Side-chain replacements in a nanobody directed at HypA

The surface that this nanobody covers is made of helix, beta strands and adjoining loops, with hydrophobic side chains lying among charged ones. It belongs to the hydrogenase maturation factor HypA from Bacillota. All structures and binding outcomes described here are computed predictions, with no measurements behind them.

The target sequence is: MHELSLTEKILRLVLEQAGNHKAAKITRIKLVIGDLSGIIPACVEQYFGLIAAGTIAAGAKLEFQRSKAELYCPVCEESFEKRPADFNCPRCGSLAQLTESGRECFVESIEVD

The starting nanobody, of 123 residues, is: EVQLVESGGGLVQPGGSLRLSCAASGFSFKLYTMSWVRQAPGKGLEWVATISTDGSSGDYVDSVKGRFTISRDNAKKSLYLQMNSLRAEDTAVYYCAAKQENLILEDQRTEYRGQGTLVTVSS

Folding the sequences together gives this model.
Amino acid sequence: MHELSLTEKILRLVLEQAGNHKAAKITRIKLVIGDLSGIIPACVEQYFGLIAAGTIAAGAKLEFQRSKAELYCPVCEESFEKRPADFNCPRCGSLAQLTESGRECFVESIEVD
Amino acid sequence: EVQLVESGGGLVQPGGSLRLSCAASGFSFKLYTMSWVRQAPGKGLEWVATISTDGSSGDYVDSVKGRFTISRDNAKKSLYLQMNSLRAEDTAVYYCAAKQENLILEDQRTEYRGQGTLVTVSS
């Protein structure tokens, strides 16, 4: 997933939401970015500063919240946080399964004037 | 694997109470808006209640306001519905549902739904 195309989607979504509420300015945008997305928040922030110029979202503060990746061990019947490049249960060593945790990427909220 | 498992249904007399539970696993429960929906025999799905991600606000269909209370416990990954003053028209299969709003990625699943728990309100 490329950060520029994602950042363009973020801008479209927040402008649409602000327009539906007839807001004059967007001051803050809270984003959830999943661990499994491959998205780098600093890149999103830099791209947003460029593409938001001239819109009501110009200068909005981006706040990032992490959606943590988790694995499920079917032997231990427990979930645990995934370490990079590691698919093994830390308790028993069995191969664990990805869950949907860490895949989420969405605009959680906006603040407007 | 995402799972939403409802429980707490049963047979109850009019005016009685039940508490429904929904146990969630396999996704980031605290990041989802949660809802109860129901399906009466021979009818379509009806939205009942929705609760915000942090549990601070809930919204209800008019027919259940004042009788039903939605709540969640993010630490236990659980959703609840307290149903008081039950009526015959509340008879339905009740489903737990999770929904993600304002998606940035096109291929993400927008919602999950459990298999339901039956509530029967009868004399």

Residues are numbered sequentially along each chain, not by an antibody scheme. Each variant is compared with the parent sequence, the best design so far, and its replacements are carried forward only if it improves on that parent.

With Phe27Trp, in the binder's CDR1 loop, predicted binding suffers. Tryptophan is the bulkier aromatic residue, but neither the starting design nor this variant can be placed reliably on HypA, so contacts cannot explain the decline.

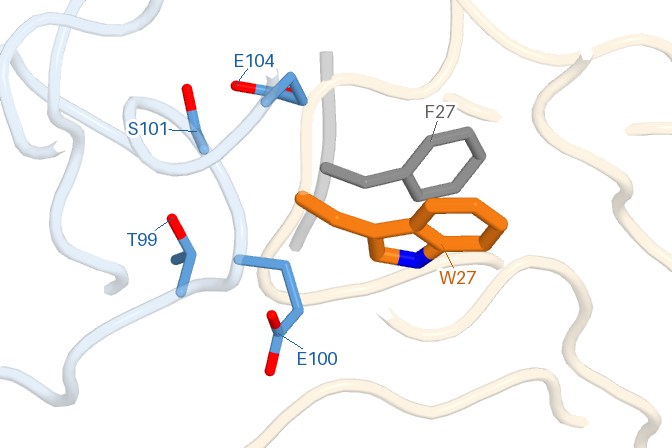
Phe27Trp, with the old side chain in gray, the new one in orange, and target Thr99, Glu100, Ser101 and Glu104 in blue. Throughout, dashed lines are the polar contacts of just the one model drawn; the description keeps to bonds found in a majority of the models.

Phe27Tyr is classed as neutral for predicted affinity. It adds only a hydroxyl group to the ring, and the binder's position on the target remains uncertain. Phe27 stays.

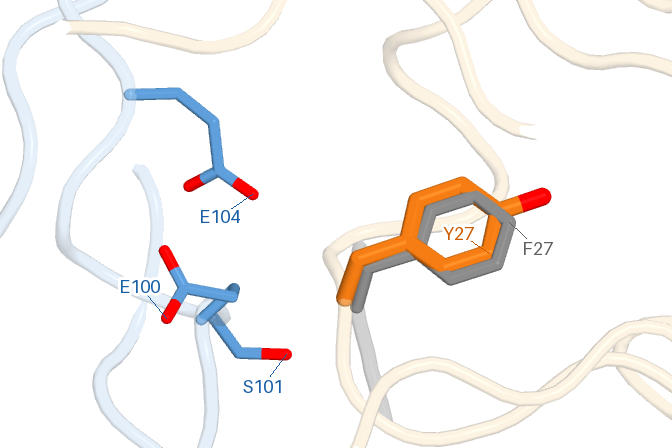
Phe27Tyr with target Glu100, Ser101 and Glu104.

The Thr53Arg variant's affinity is expected to rise above that of the parent sequence. The complex now has a credible geometry, in which Arg53 of CDR2 forms a hydrogen bond to the backbone of target Glu108. Arginine's length probably lets it reach an acceptor that threonine cannot. The replacement is kept.

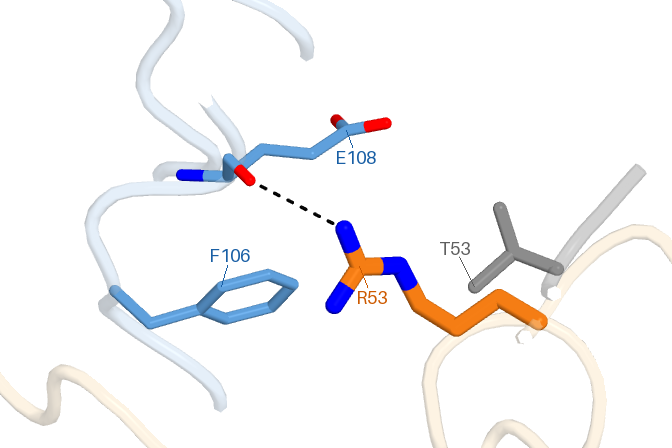
Thr53Arg with target Phe106 and Glu108.

In the Gly26Ser variant, the binder's modelled hold on the target is essentially unchanged. This CDR1 position shares a main-chain hydrogen bond with target Glu100. Serine preserves it and also rests against target Thr99, to no evident benefit.

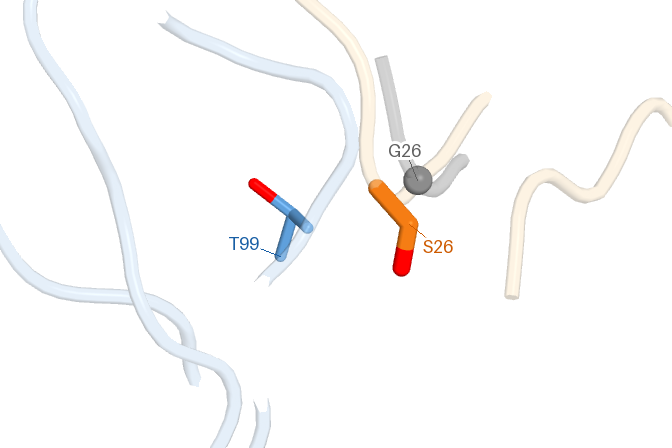
Gly26Ser with target Thr99.

With Gln100Leu, in CDR3, predicted binding improves. Glutamine lies against target Phe106, while leucine meets both Phe106 and Glu104, although binder Tyr32 loses its own contact with that glutamate. A nonpolar side chain is plausibly a better partner for the aromatic ring and the glutamate's methylene groups. Leu100 joins the parent sequence.

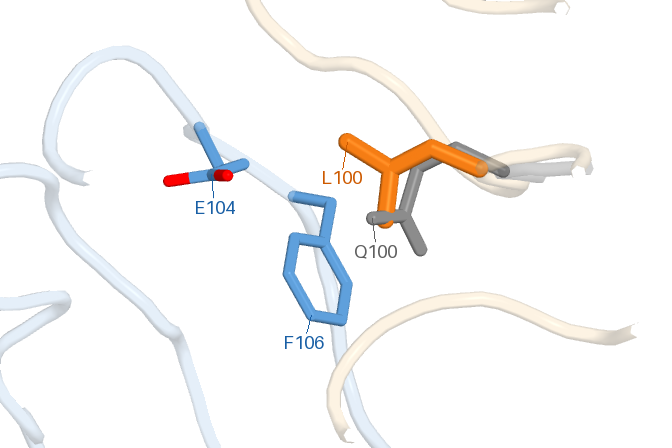
Gln100Leu with target Glu104 and Phe106.

Leu105Val counts as neutral for computed affinity. This CDR3 leucine touches target Leu6, Ile39 and Cys105, whereas the shorter valine reaches only the cysteine. A smaller hydrophobic residue appears adequate, but it offers no gain and Leu105 remains.

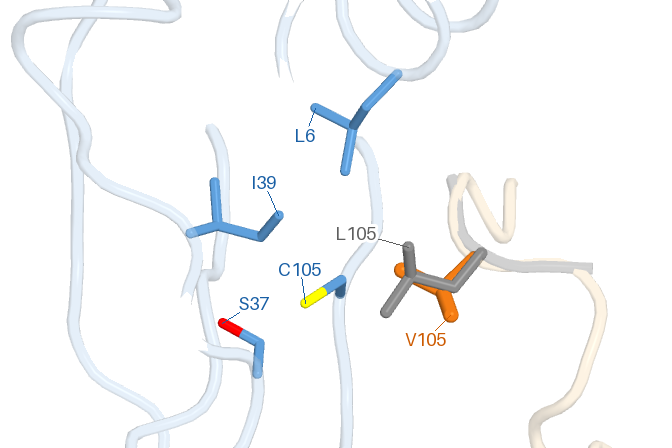
Leu105Val with target Leu6, Ser37, Ile39 and Cys105.

The Leu31Glu variant's affinity is predicted to fall below the parent's. In CDR1, Leu31 sits against target Glu104 and Phe106, and glutamate retains only the contact with Phe106. A likely cost is the placing of a negative charge beside an acidic residue and a nonpolar ring.

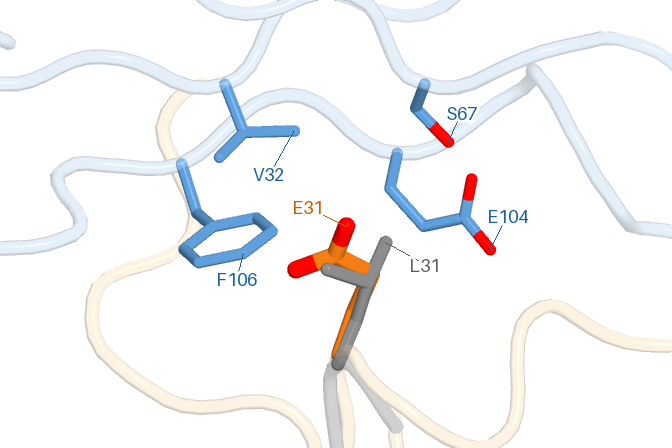
Leu31Glu with target Val32, Ser67, Glu104 and Phe106.

In the variant combining Leu31Arg and Leu105Gly, the modelled hold is far weaker. The parent's leucines cover target Glu104 and Phe106 from CDR1, and Leu6, Ile39 and Cys105 from CDR3, but the variant has no dependable placement. Removing hydrophobic surface from both loops may be responsible, though the two effects cannot be separated.

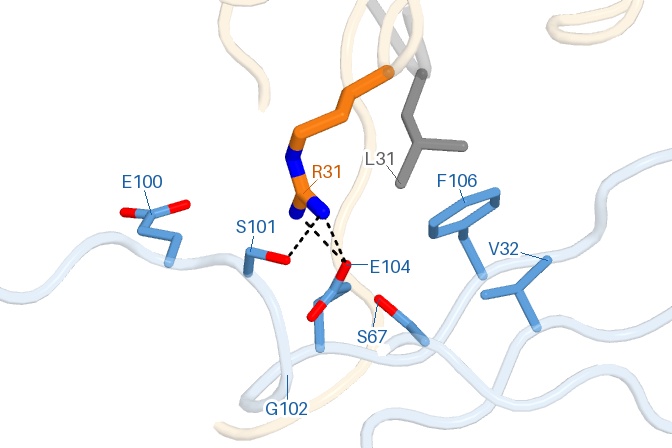
Leu31Arg with target residues including Val32, Ser67, Glu104 and Phe106.

With Gly26Arg and Leu105Gln together, predicted binding suffers severely. The bound arrangement becomes uncertain, leaving no new contacts to inspect. A polar amide would be a poor match for target Leu6 and Ile39, which makes Gln105 a reasonable suspect, but a contribution from Arg26 cannot be excluded.

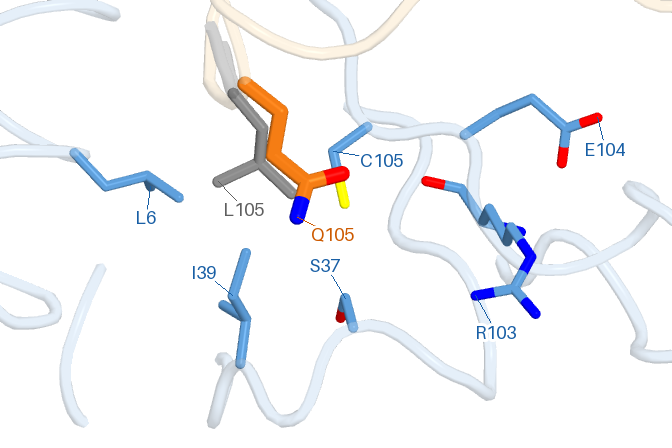
Leu105Gln, with the variant laid onto the earlier design's pose, among target residues including Leu6, Ile39 and Cys105.

Gln108Leu is classed as greatly reducing predicted affinity. In the parent, this CDR3 glutamine lies against target Glu104, and with leucine the binder no longer settles into a well-defined position. The two residues are similar in size, so the amide's polarity probably matters. The same exchange that helps at binder position 100 is harmful here.

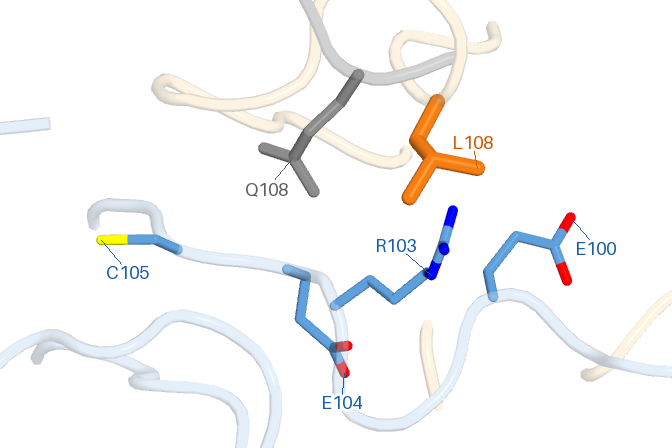
Gln108Leu with target Glu100, Arg103, Glu104 and Cys105.

The Gly26Phe variant's affinity is expected to stay about level with the parent's. The ring reaches target Tyr72 and Thr99, and the main-chain bond to Glu100 persists. As with serine, added contact at this position brings no clear advantage, and glycine is retained.

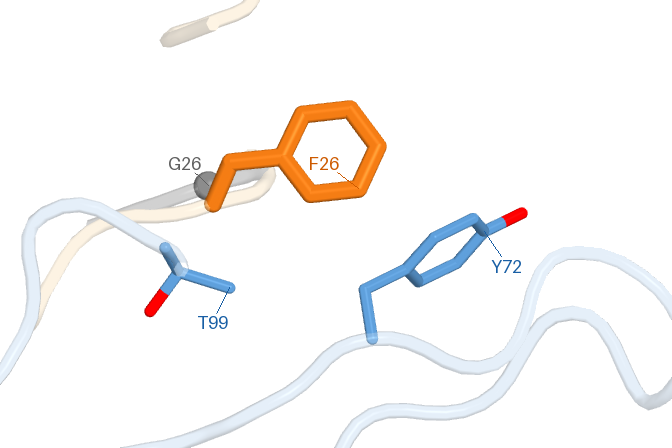
Gly26Phe with target Tyr72 and Thr99.

In the Ile104Asn variant, the computed hold on HypA is much weaker. Ile104 of CDR3 nestles among target Leu6, Ile10, Cys105, Phe106 and Val107, between helix and strand, and its backbone pairs with that of Cys105. The variant cannot be positioned with confidence. Asparagine would presumably give up its bonds to water on entering this hydrophobic site and gain little in return.

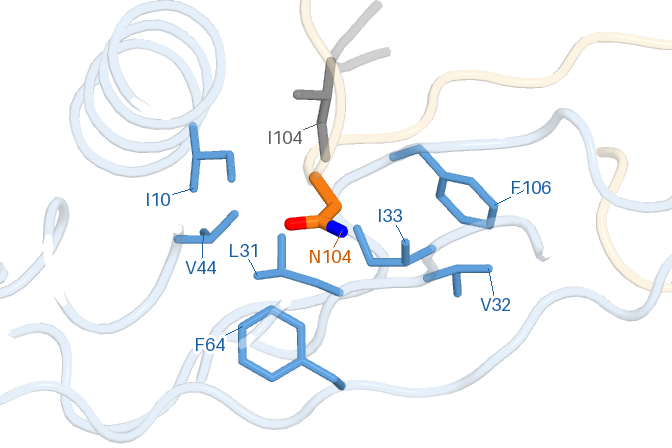
Ile104Asn, with the variant laid onto the earlier design's pose, among target residues including Ile10, Leu31, Ile33 and Phe106.

With Asn102Leu, predicted binding is largely unaffected. This CDR3 asparagine makes hydrogen bonds to target Gln17 and the backbone of Val107. Leucine exchanges the side-chain bonds for close contact with the same residues and keeps the main-chain pairing with Val107, while binder Tyr32 regains contact with target Glu104. Gains and losses may balance, and Asn102 stays.

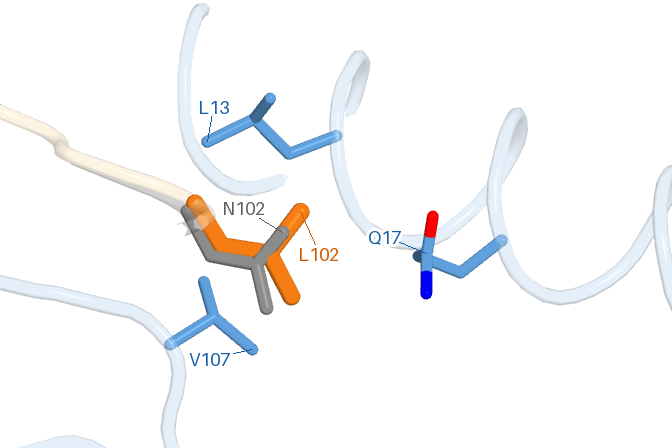
Asn102Leu with target Leu13, Gln17 and Val107.

The pair Leu31Tyr and Leu103Asp counts as greatly enhancing predicted affinity. Tyr31 gives up leucine's contact with target Glu104, keeps Phe106, extends to Val32 and Ser67, and forms a hydrogen bond to the backbone of Arg66. In CDR3, Leu103 only grazes the target, whereas Asp103 engages target Lys9 through a salt bridge and a backbone hydrogen bond. Binder Ser28 also gains a backbone hydrogen bond to target Glu104. Both replacements look chemically apt and both are kept, but this variant cannot divide the credit.

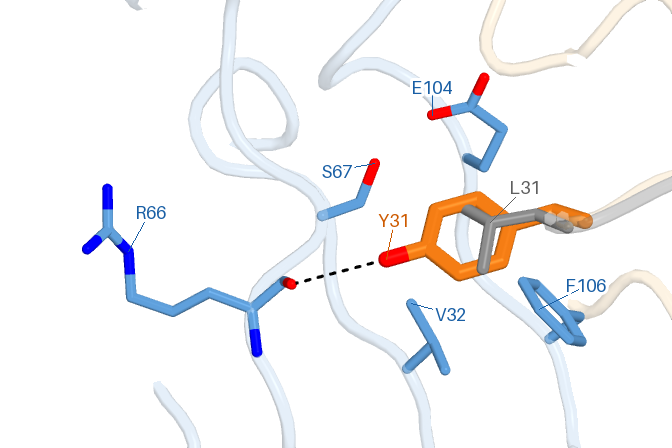
Leu31Tyr with target Val32, Arg66, Ser67, Glu104 and Phe106.

The variant carrying Asn102Phe and Asp103Pro is expected to stay roughly level with the new parent in affinity. Phe102 leans on target Leu13 and Gln17 and preserves the main-chain bond to Val107. Pro103 loses the bonds to target Lys9 and makes only glancing contact. Either the salt bridge contributes little or the phenylalanine makes up for it. Neither replacement is adopted.

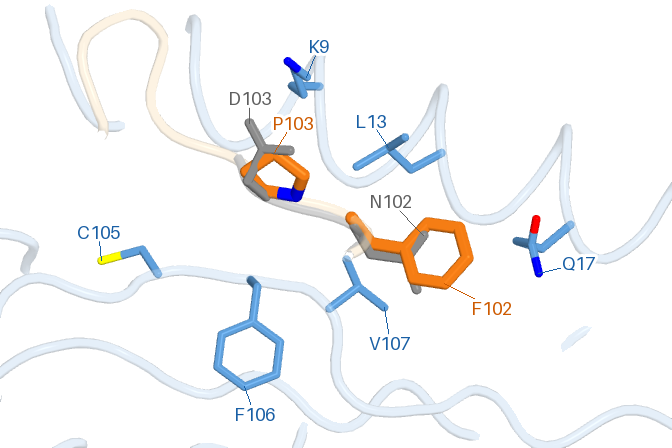
Asn102Phe and Asp103Pro with target residues including Lys9, Leu13, Gln17 and Val107.

In the Tyr31Ile variant, the modelled hold is far weaker. Like the earlier leucine, isoleucine touches target Glu104 and Phe106 but misses Val32, Ser67 and Arg66. Binder Ser28 loses its hydrogen bonds to target Ser101 and Glu104, and now simply rests on Ser101. A new hydrogen bond from binder Tyr32 to target Glu104 and a contact from binder Arg53 to target Phe106 do not compensate. Because Asp103 is still present, Tyr31 evidently matters in its own right, probably through its reach and its hydroxyl group.

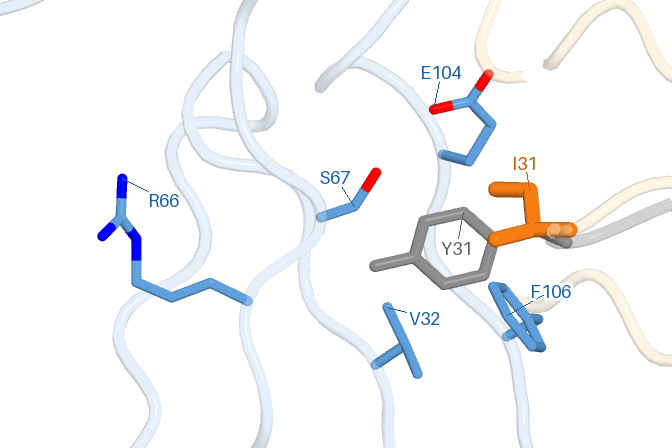
Tyr31Ile with target Val32, Arg66, Ser67, Glu104 and Phe106.

With Tyr32Thr, predicted binding suffers greatly. In the parent, this CDR1 tyrosine lies against target Glu104, and with threonine no reliable complex emerges. That contact alone hardly explains so large an effect, since Gln100Leu loses it and still ranks higher. The ring may also support the shape of the binder's own loops.

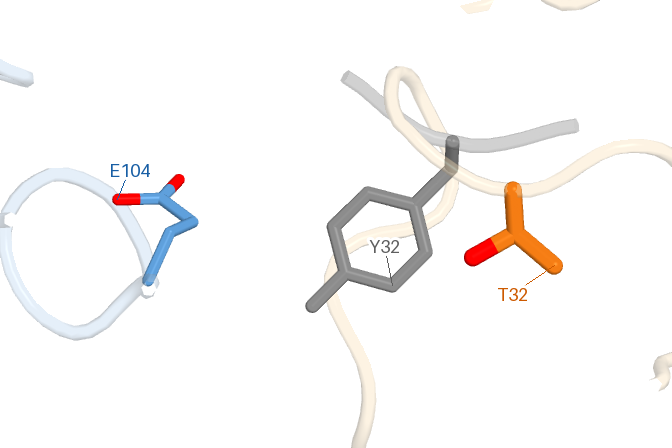
Tyr32Thr with target Glu104.

The best design of the series carries Thr53Arg, Gln100Leu, Leu31Tyr and Leu103Asp. It is predicted to bind far better than the starting design, and its interface is modelled with confidence.

Its sequence is: EVQLVESGGGLVQPGGSLRLSCAASGFSFKYYTMSWVRQAPGKGLEWVATISRDGSSGDYVDSVKGRFTISRDNAKKSLYLQMNSLRAEDTAVYYCAAKLENDILEDQRTEYRGQGTLVTVSS

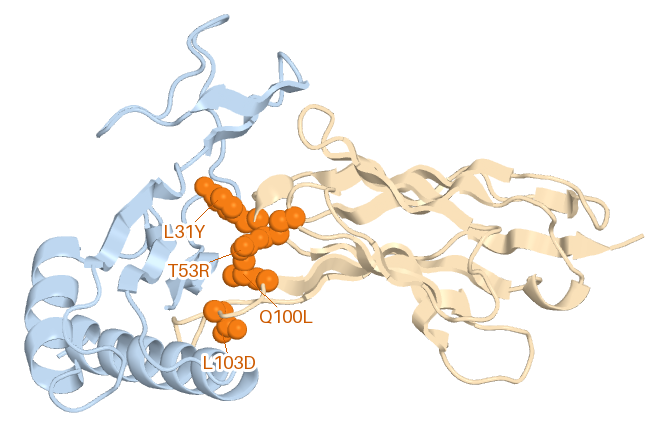
The whole final complex, with the target in pale blue, the binder in pale orange and the side chains that differ from the start as orange spheres.

Against this face of HypA, the predictions favor a CDR3 whose backbone pairs with the target strand at Cys105 and Val107, supported by hydrophobic side chains. Binder Ile104 faces target Leu6 and Ile10, Leu100 covers target Phe106, and position 105 accepts leucine or valine. Polar residues are favored where they find partners: in the final complex, binder Gln108 bonds to the backbone of target Cys105, and Arg53 to that of target Glu108. Asp103 complements target Lys9, although its separate value is unresolved.

In CDR1, the predictions favor tyrosine at both 31 and 32, the first spanning target Val32, Ser67 and Phe106 and bonding to the backbone of Arg66. Binder Ser28 adds hydrogen bonds and framework Lys77 forms a salt bridge with target Glu70, though neither is varied here. Positions 26 and 102, which bond through their main chains, tolerate quite different side chains. The changes to avoid are a polar residue at 104, glutamate or isoleucine at 31, threonine at 32, leucine at 108 and, less certainly, tryptophan at 27 or the loss of hydrophobic character at 105.